# Mutating a minibinder against an eCIS core domain-containing protein

The target is an eCIS core domain-containing protein from Bacteroidales.

Target sequence: MKEEGGAAAYTRGEVVCLGEGLLKKVNTKRLAKLLAHELFHVMTRNNIDFRKSMYKIIGFSILDKEIKFSDDVTERFISNPDVNHYDSYAMLSVDGKQQPCTMVICSDRDYAGGSFFDYVHIGLVPLDDKFSPVMKDGKMLMYKLDDASDFYDKVGRNTGYVINPEECLADNFSIALCGDVKELPNPEIINEIVSTIRNFNVD

Starting binder: MRLADPLFVFALRSAKDQYREYKRERGEEVDEEELERVFSDPVNKQIIAHAVMSGMDDPEEIASLVEELR

This is the structural model for those sequences.
């Protein structure tokens, strides 16, 4: 039995406690990866140096302030507890130049059937030299992921869960801990995660 | 990610509708009680929502996942 000091797993609340009583062989692997994914969020939420070290692996930097968006833009954003901070960016090749971009998730209409990604869109918002959204003719610039020629060079393709850097890293972390690491598109990301964790915990 | 997150709810609704589409296209009836039971389990919710948000959008693949979780 894990010691009562396994608080990180138990302090994740209702998600963890419902899984403990009903283990199935098929669900055990999925449950372990789910718990590892959520553990990553706990670790980044409680240790900014760890969060910075992890984000750097996929080319993201963390600001010491929130990026401010206008109200009319933010009403298009989809709420997500893991995206309640807009404080990260990556240098991406967009519009023929390297520029700092932050990721946003937005929807342009209510769900009315069909595929999830027919409604939910990931945007890349370039930032100016004060790390504010770049505006053109009174409108915030926003690019698609495919408009950044080096986006997948940075975040890799080990997971399709690339809605923001936090989720992408949480999935890669879960693979590092309990996934099948063979034949991954980007094993170097897994190796960097493991190496970073080992160096982070050294005296 | 939280179970009550609007993004999460959006993904689950899509998965349930894609499952219904798959069954209807095959001329099969949907057991709505069983479907609601699968989608009420918090662990199943997390697994299904994660799959959808990771790019699973084929009704056949979604139906296979739902059947695995029955």
């Amino acid at each position: 039995m894990k010691e009562e000091g396994g608080a990180a797993a138990y302090t994740r609340g209702e998600v963890v406690c419902l899984g403990e009583g009903l283990l199935k062989k098929v669900n055990t692997k999925r449950l372990a990866k789910l718990l590892a994914h959520e553990l990553f969020h706990v670790m980044t939420r409680n240790n900014i140096d760890f969060r910075k070290s992890m984000y750097k692996i996929i080319g993201f930097s963390i600001l010491d302030k929130e990026i401010k968006f206008s109200d009319d833009v933010t009403e298009r954003f989809i709420s997500n507890p893991d995206v309640n901070h807009y404080d990260s960016y990556a240098m991406l090749s967009v519009d023929g130049k390297q520029q700092p971009c932050t990721m946003v998730i937005c929807s342009d209409r209510d769900y009315a059937g069909g595929s999830f990604f027919d409604y939910v869109h990931i945007g890349l918002v370039p930032l100016d030299d004060k790390f504010s959204p770049v505006m053109k003719d009174g409108k915030m610039l926003m690019y698609k992921l495919d408009d950044a020629s080096d986006f997948y060079d940075k975040v890799g393709r080990n997971t399709g869960y690339v809605i923001n850097p936090e989720e992408c890293l949480a999935d890669n972390f879960s693979i590092a801990l309990c996934g099948d690491v063979k034949e991954l598109p980007n094993p170097e990301i897994i190796n960097e995660i493991v190496s970073t964790i080992r160096n982070f915990n050294v005296d | 990610m939280r179970l009550a997150d609007p993004l999460f709810v959006f993904a689950l609704r899509s998965a349930k509708d894609q499952y219904r589409e798959y069954k209807r296209e095959r001329g099969e009836e949907v057991d709505e009680e069983e479907l609601e039971r699968v989608f009420s389990d918090p662990v199943n919710k997390q697994i299904i929502a994660h799959a959808v948000m990771s790019g699973m959008d084929d009704p056949e693949e979604i139906a296979s996942l739902v059947e695995e979780l029955r």

Every structure and binding effect described here is computed, not measured.

## D5->P, S14->Y, S54->H and E68->I

What happens when these four binder mutations arrive together? Predicted binding is far weaker. The original residues touch target P81, Y111, F116 and Y161 and form a salt bridge with R30. The candidate has no reliable placement on the target, so the loss cannot be traced to one mutation.

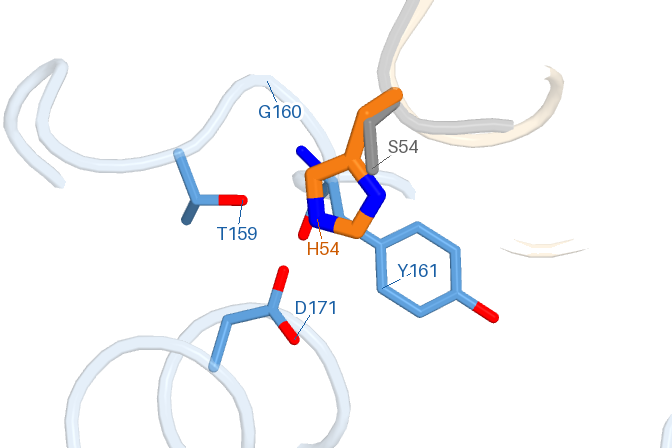
S54->H is overlaid on the earlier pose near target G160 and Y161, with the old side chain gray, the new one orange and the target blue. In every panel, a dashed line is a polar contact in that particular model; a bond that most other predictions lack is treated as absent in the text.

## R2->D

Does reversing a charge in the binder's opening loop matter? Computed binding is essentially unchanged. R2 rests against target P81, whereas aspartate finds no lasting partner, suggesting that this contact is dispensable.

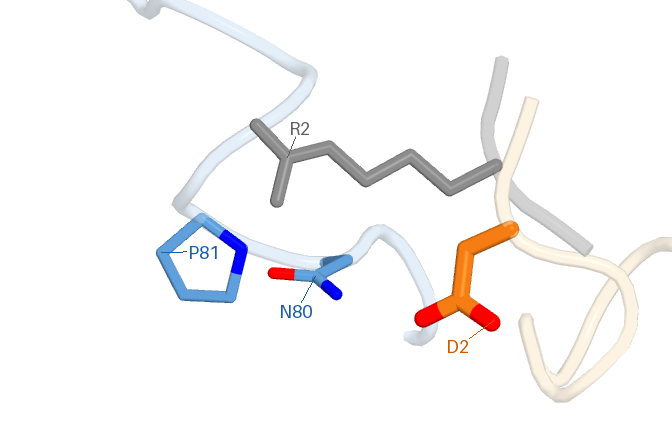
R2->D is shown beside target N80 and P81.

## S14->I

Can isoleucine replace this serine in binder helix 1? Predicted binding stays about the same. Isoleucine keeps the packing against target Y111 and F116 but cannot make serine's hydrogen bonds to the G114 and F116 backbone. Binder Q18 picks up a bond to G114, which may compensate.

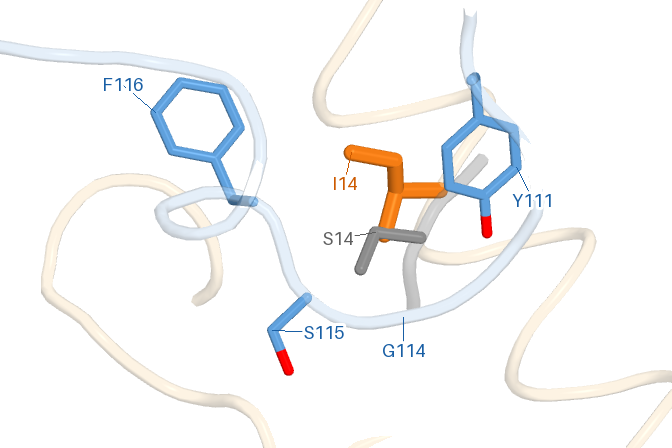
S14->I is shown with target Y111, G114, S115 and F116.

## S14->L

How does leucine fare in the same place? Computed binding goes down. Like isoleucine, it touches target Y111 and F116 and gives up serine's hydrogen bonds while binder Q18 gains one. It also reaches target S115. The contacts do not explain the difference, though side-chain shape may matter.

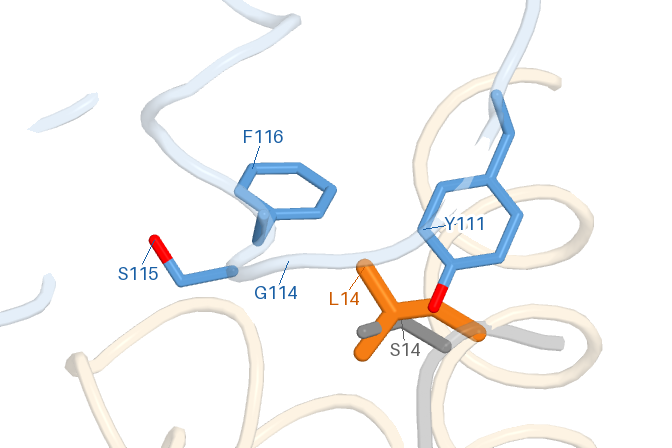
S14->L is shown with target Y111, G114, S115 and F116.

## D17->E

What does a longer acidic side chain do in helix 1? Predicted binding hardly moves. D17 only grazes target Y111 and G113, while glutamate settles against Y111. Binder S14 loses its hydrogen bonds to the target backbone, so gains and losses may cancel. The starting binder remains the best design so far.

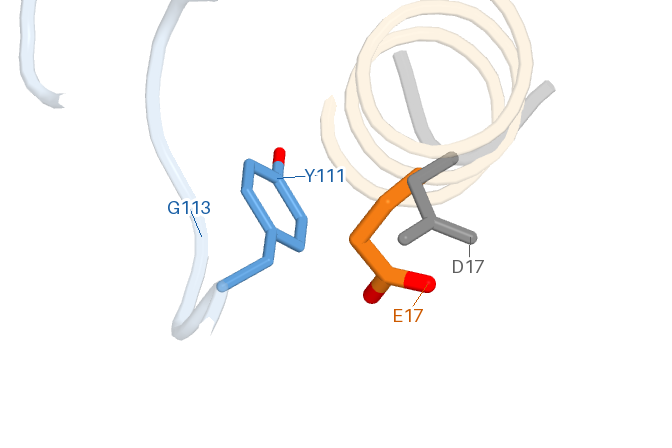
D17->E is shown near target Y111 and G113.

## R2->G and M53->I

What follows from pairing a loop glycine with an isoleucine in helix 3? Predicted binding is stronger, and both mutations are kept. Glycine gives up the contact with target P81. Isoleucine retains methionine's contacts with target F116 and Y161 and adds I163, while binder L7, S54 and D57 also gain contacts. A better hydrophobic fit is plausible, but neither mutation is tested alone.

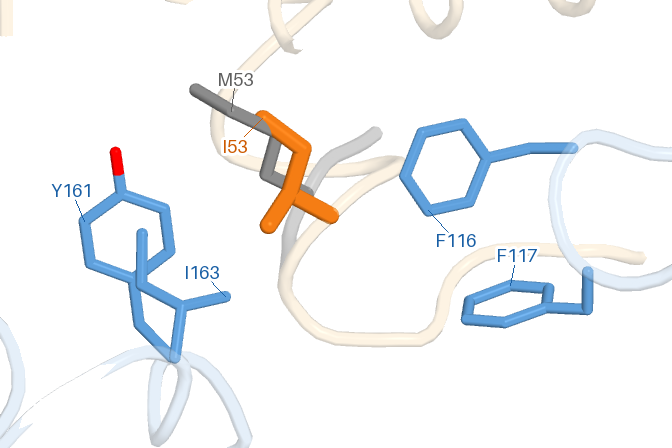
M53->I is shown among target F116, F117, Y161 and I163.

## I53->A, M56->F, E68->Y and L69->K

How does the binder respond to four mutations in its later half? Computed binding drops sharply against the best design so far. Alanine removes most of the side chain that meets target F116, Y161 and I163, and tyrosine cannot form E68's salt bridge with target R30. M56 and L69 have little or no target contact to lose. With no dependable pose for the candidate, the cause stays uncertain.

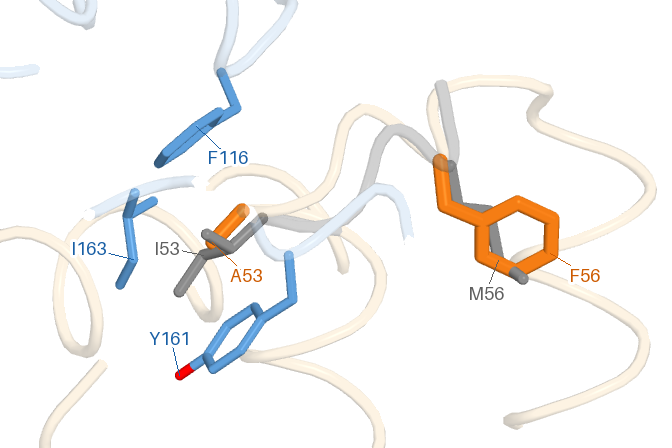
I53->A and M56->F are overlaid on the earlier pose near target F116, Y161 and I163.

## F10->L

What if a ring in helix 1 gives way to a smaller hydrophobic group? The mutation is predicted to strengthen binding and is carried forward. Leucine keeps phenylalanine's contacts with target Y111, F116 and V120 but drops I78, D110 and Y119. It may sit more comfortably between the target's rings: touching more residues need not mean fitting better.

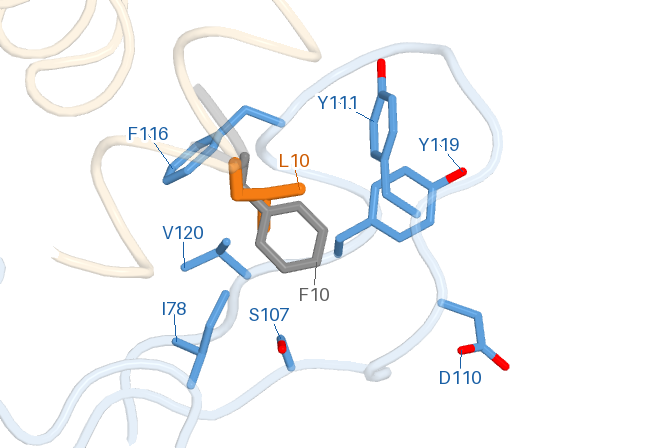
F10->L is shown with target I78, D110, Y111, F116, Y119 and V120.

## L10->R and H50->Y

Do arginine in helix 1 and tyrosine in helix 3 suit this target? Predicted binding is much weaker. Arginine brings charge against hydrophobic target I78 and F116 and loses leucine's contacts with Y111 and V120. Tyrosine stays on target Y161 and reaches L34 and H37, but trades histidine's hydrogen bond to D171 for one to E38. Either mutation could be responsible.

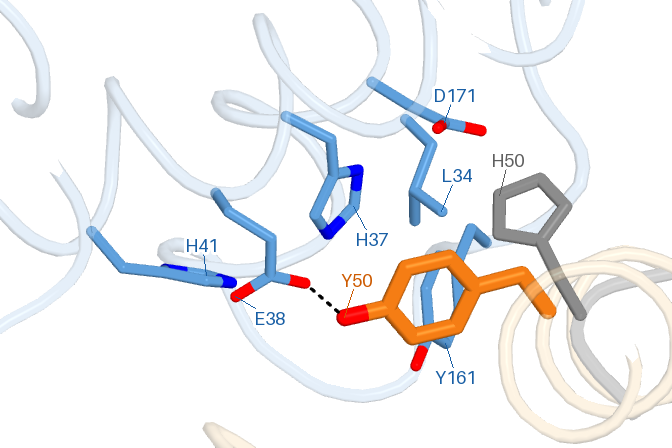
H50->Y is shown with target L34, H37, E38, Y161 and D171.

## F8->M

Does the ring at binder position 8 matter? Computed binding stays level, and F8 is retained. It merely brushes target Y161, and methionine makes no consistent contact, so this helix 1 position seems to contribute little.

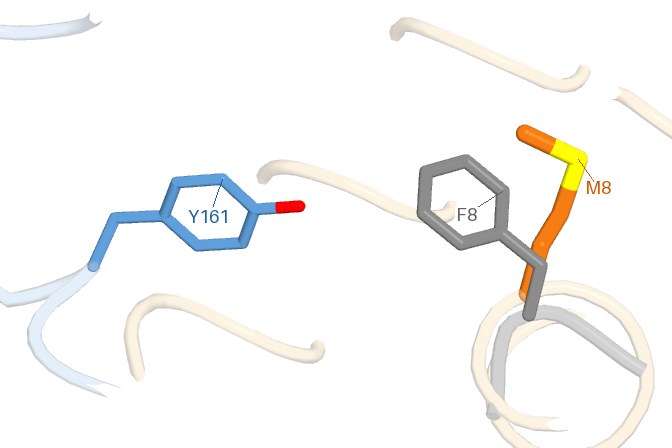
F8->M is shown near target Y161.

## D17->Y

What does an aromatic side chain do at binder position 17? Computed binding goes up, and the tyrosine joins the best design so far. Aspartate's hydrogen bond to target Y111 gives way to packing against Y111, G113 and G114. Glycines leave their backbone exposed, and a flat ring can probably cover it better than aspartate or glutamate can.

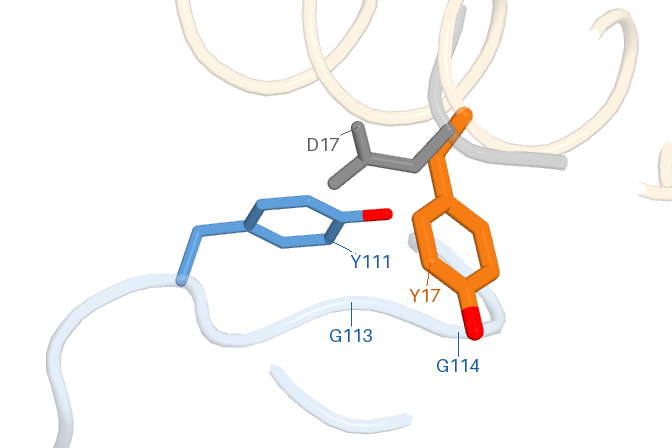
D17->Y is shown against target Y111, G113 and G114.

## L3->K

Does a positive charge at loop position 3 change anything? Predicted binding is about as before, so the mutation is set aside. Leucine has no regular partner, and lysine only skims target D82. Elsewhere, binder H50 loses its hydrogen bond to target D171 and touches H37 instead, with no evident net cost.

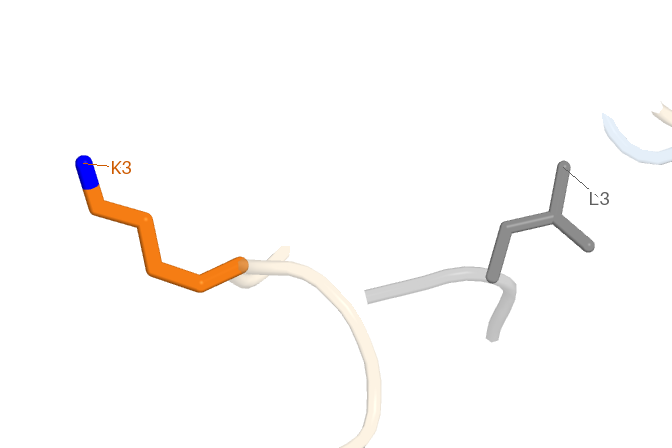
L3->K is shown with the old binder overlaid on the new pose and no target residue close enough to draw.

## L7->A, A49->L, H50->Y and E68->R

What comes of mutating helices 1, 3 and 4 at once? The combination is predicted to weaken binding greatly. Alanine shortens the side chain that meets target I105, F116 and V120, tyrosine replaces the histidine bonded to D171, and arginine puts a like charge where E68 pairs with target R30. A49 has no stable target contact. These are only possible causes, since the candidate yields no trustworthy pose.

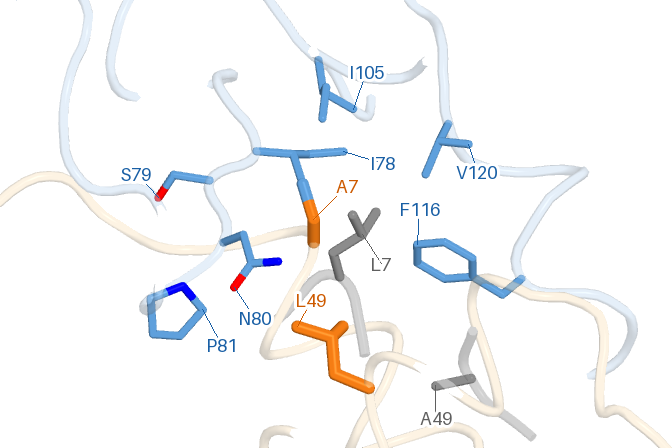
L7->A and A49->L are shown with target I78, P81, I105, F116 and V120.

## D5->K

How does a charge reversal at loop position 5 play out? Predicted binding is weaker. Aspartate lightly touches target S79 and N80, while lysine holds no contact. Binder L7, L10 and Y17 lose contacts with target V120, I78 and Y111, respectively, hinting that the mutation shifts how helix 1 sits.

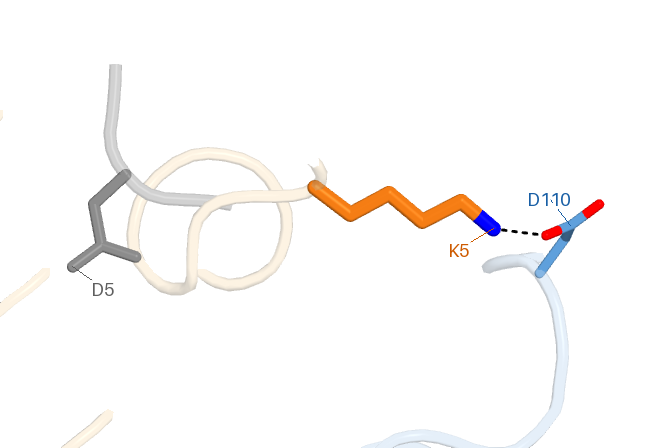
D5->K is shown near target D110, with the old binder overlaid on the new pose.

## L3->K, A4->Y, D5->E and I53->V

What do three loop mutations and a smaller residue at position 53 do together? Computed binding rises, and all four are kept.

Positions 3 and 4, previously unengaged, now meet the target. K3 forms a salt bridge and a backbone hydrogen bond with target E75, despite the like charge of nearby R76. Y4 lies against target R76, I78 and S107 through D110, and hydrogen-bonds to the R109 backbone. E5 remains peripheral, and V53 keeps target F116 and Y161 but loses I163. Binder L7 gains a backbone hydrogen bond with target S79, while L7 and L10 leave V120 and Y17 leaves Y111.

The newly anchored loop probably helps. L3->K alone has no clear effect, and no single mutation can take the credit.

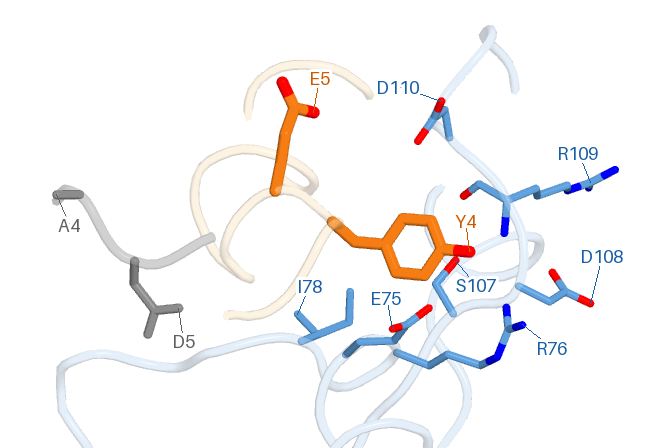
A4->Y and D5->E are shown near target R76, I78 and S107 through D110, with the old binder overlaid on the new pose.

## L10->Y and S14->F

How do two more rings in helix 1 fare? Computed binding falls relative to the best design so far. Y10 adds packing against target D110, Y119 and V120 and hydrogen bonds to S107 and the R109 backbone. F14 adds target G114 and S115 to serine's contacts. However, binder Y4 loses its R109 bond and its contacts with I78 and D110, suggesting that the rings at 4 and 10 compete for space. The two mutations' effects cannot be separated.

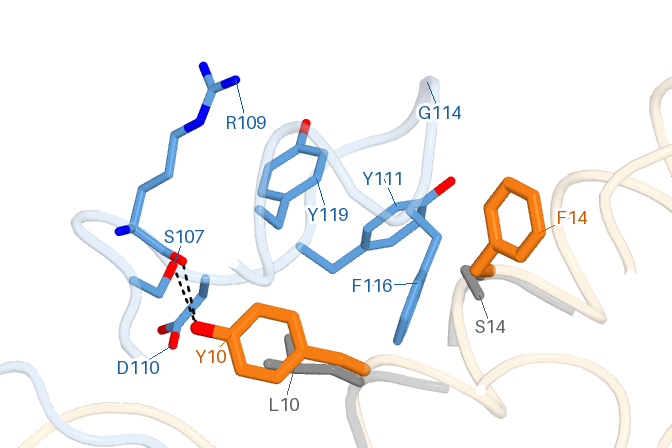
L10->Y and S14->F are shown with target S107, R109, Y111, G114 and F116.

## What this target wants

The best design overall carries R2->G, L3->K, A4->Y, D5->E, F10->L, D17->Y and M53->V. Its modelled interface is confident, and its predicted binding is far stronger than the starting binder's.

Final binder: MGKYEPLFVLALRSAKYQYREYKRERGEEVDEEELERVFSDPVNKQIIAHAVVSGMDDPEEIASLVEELR

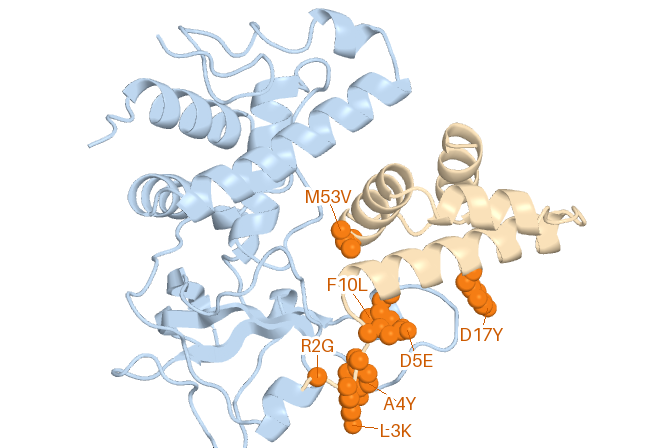
The final complex shows the target in pale blue, the binder in pale orange and the mutated side chains as orange spheres.

The predictions favor a hydrophobic center around target F116 and Y161, built from binder L7, L10, A11, V52 and valine or isoleucine at 53. They prefer leucine to phenylalanine at 10, serine or isoleucine at 14, and tyrosine at 17 over the target's glycines. In the opening loop, they favor K3 beside target E75, Y4 along S107 through D110 and an acidic residue at 5 as a group. Binder H50 and E68 keep their polar links to target D171 and R30, though neither is mutated alone.

The predictions argue against lysine at binder position 5 and leucine at 14. With less certainty, because these occur only in combinations, they also discourage rings at 14, arginine or tyrosine at 10, alanine at 7 or 53, tyrosine at 50 and loss of the negative charge at 68.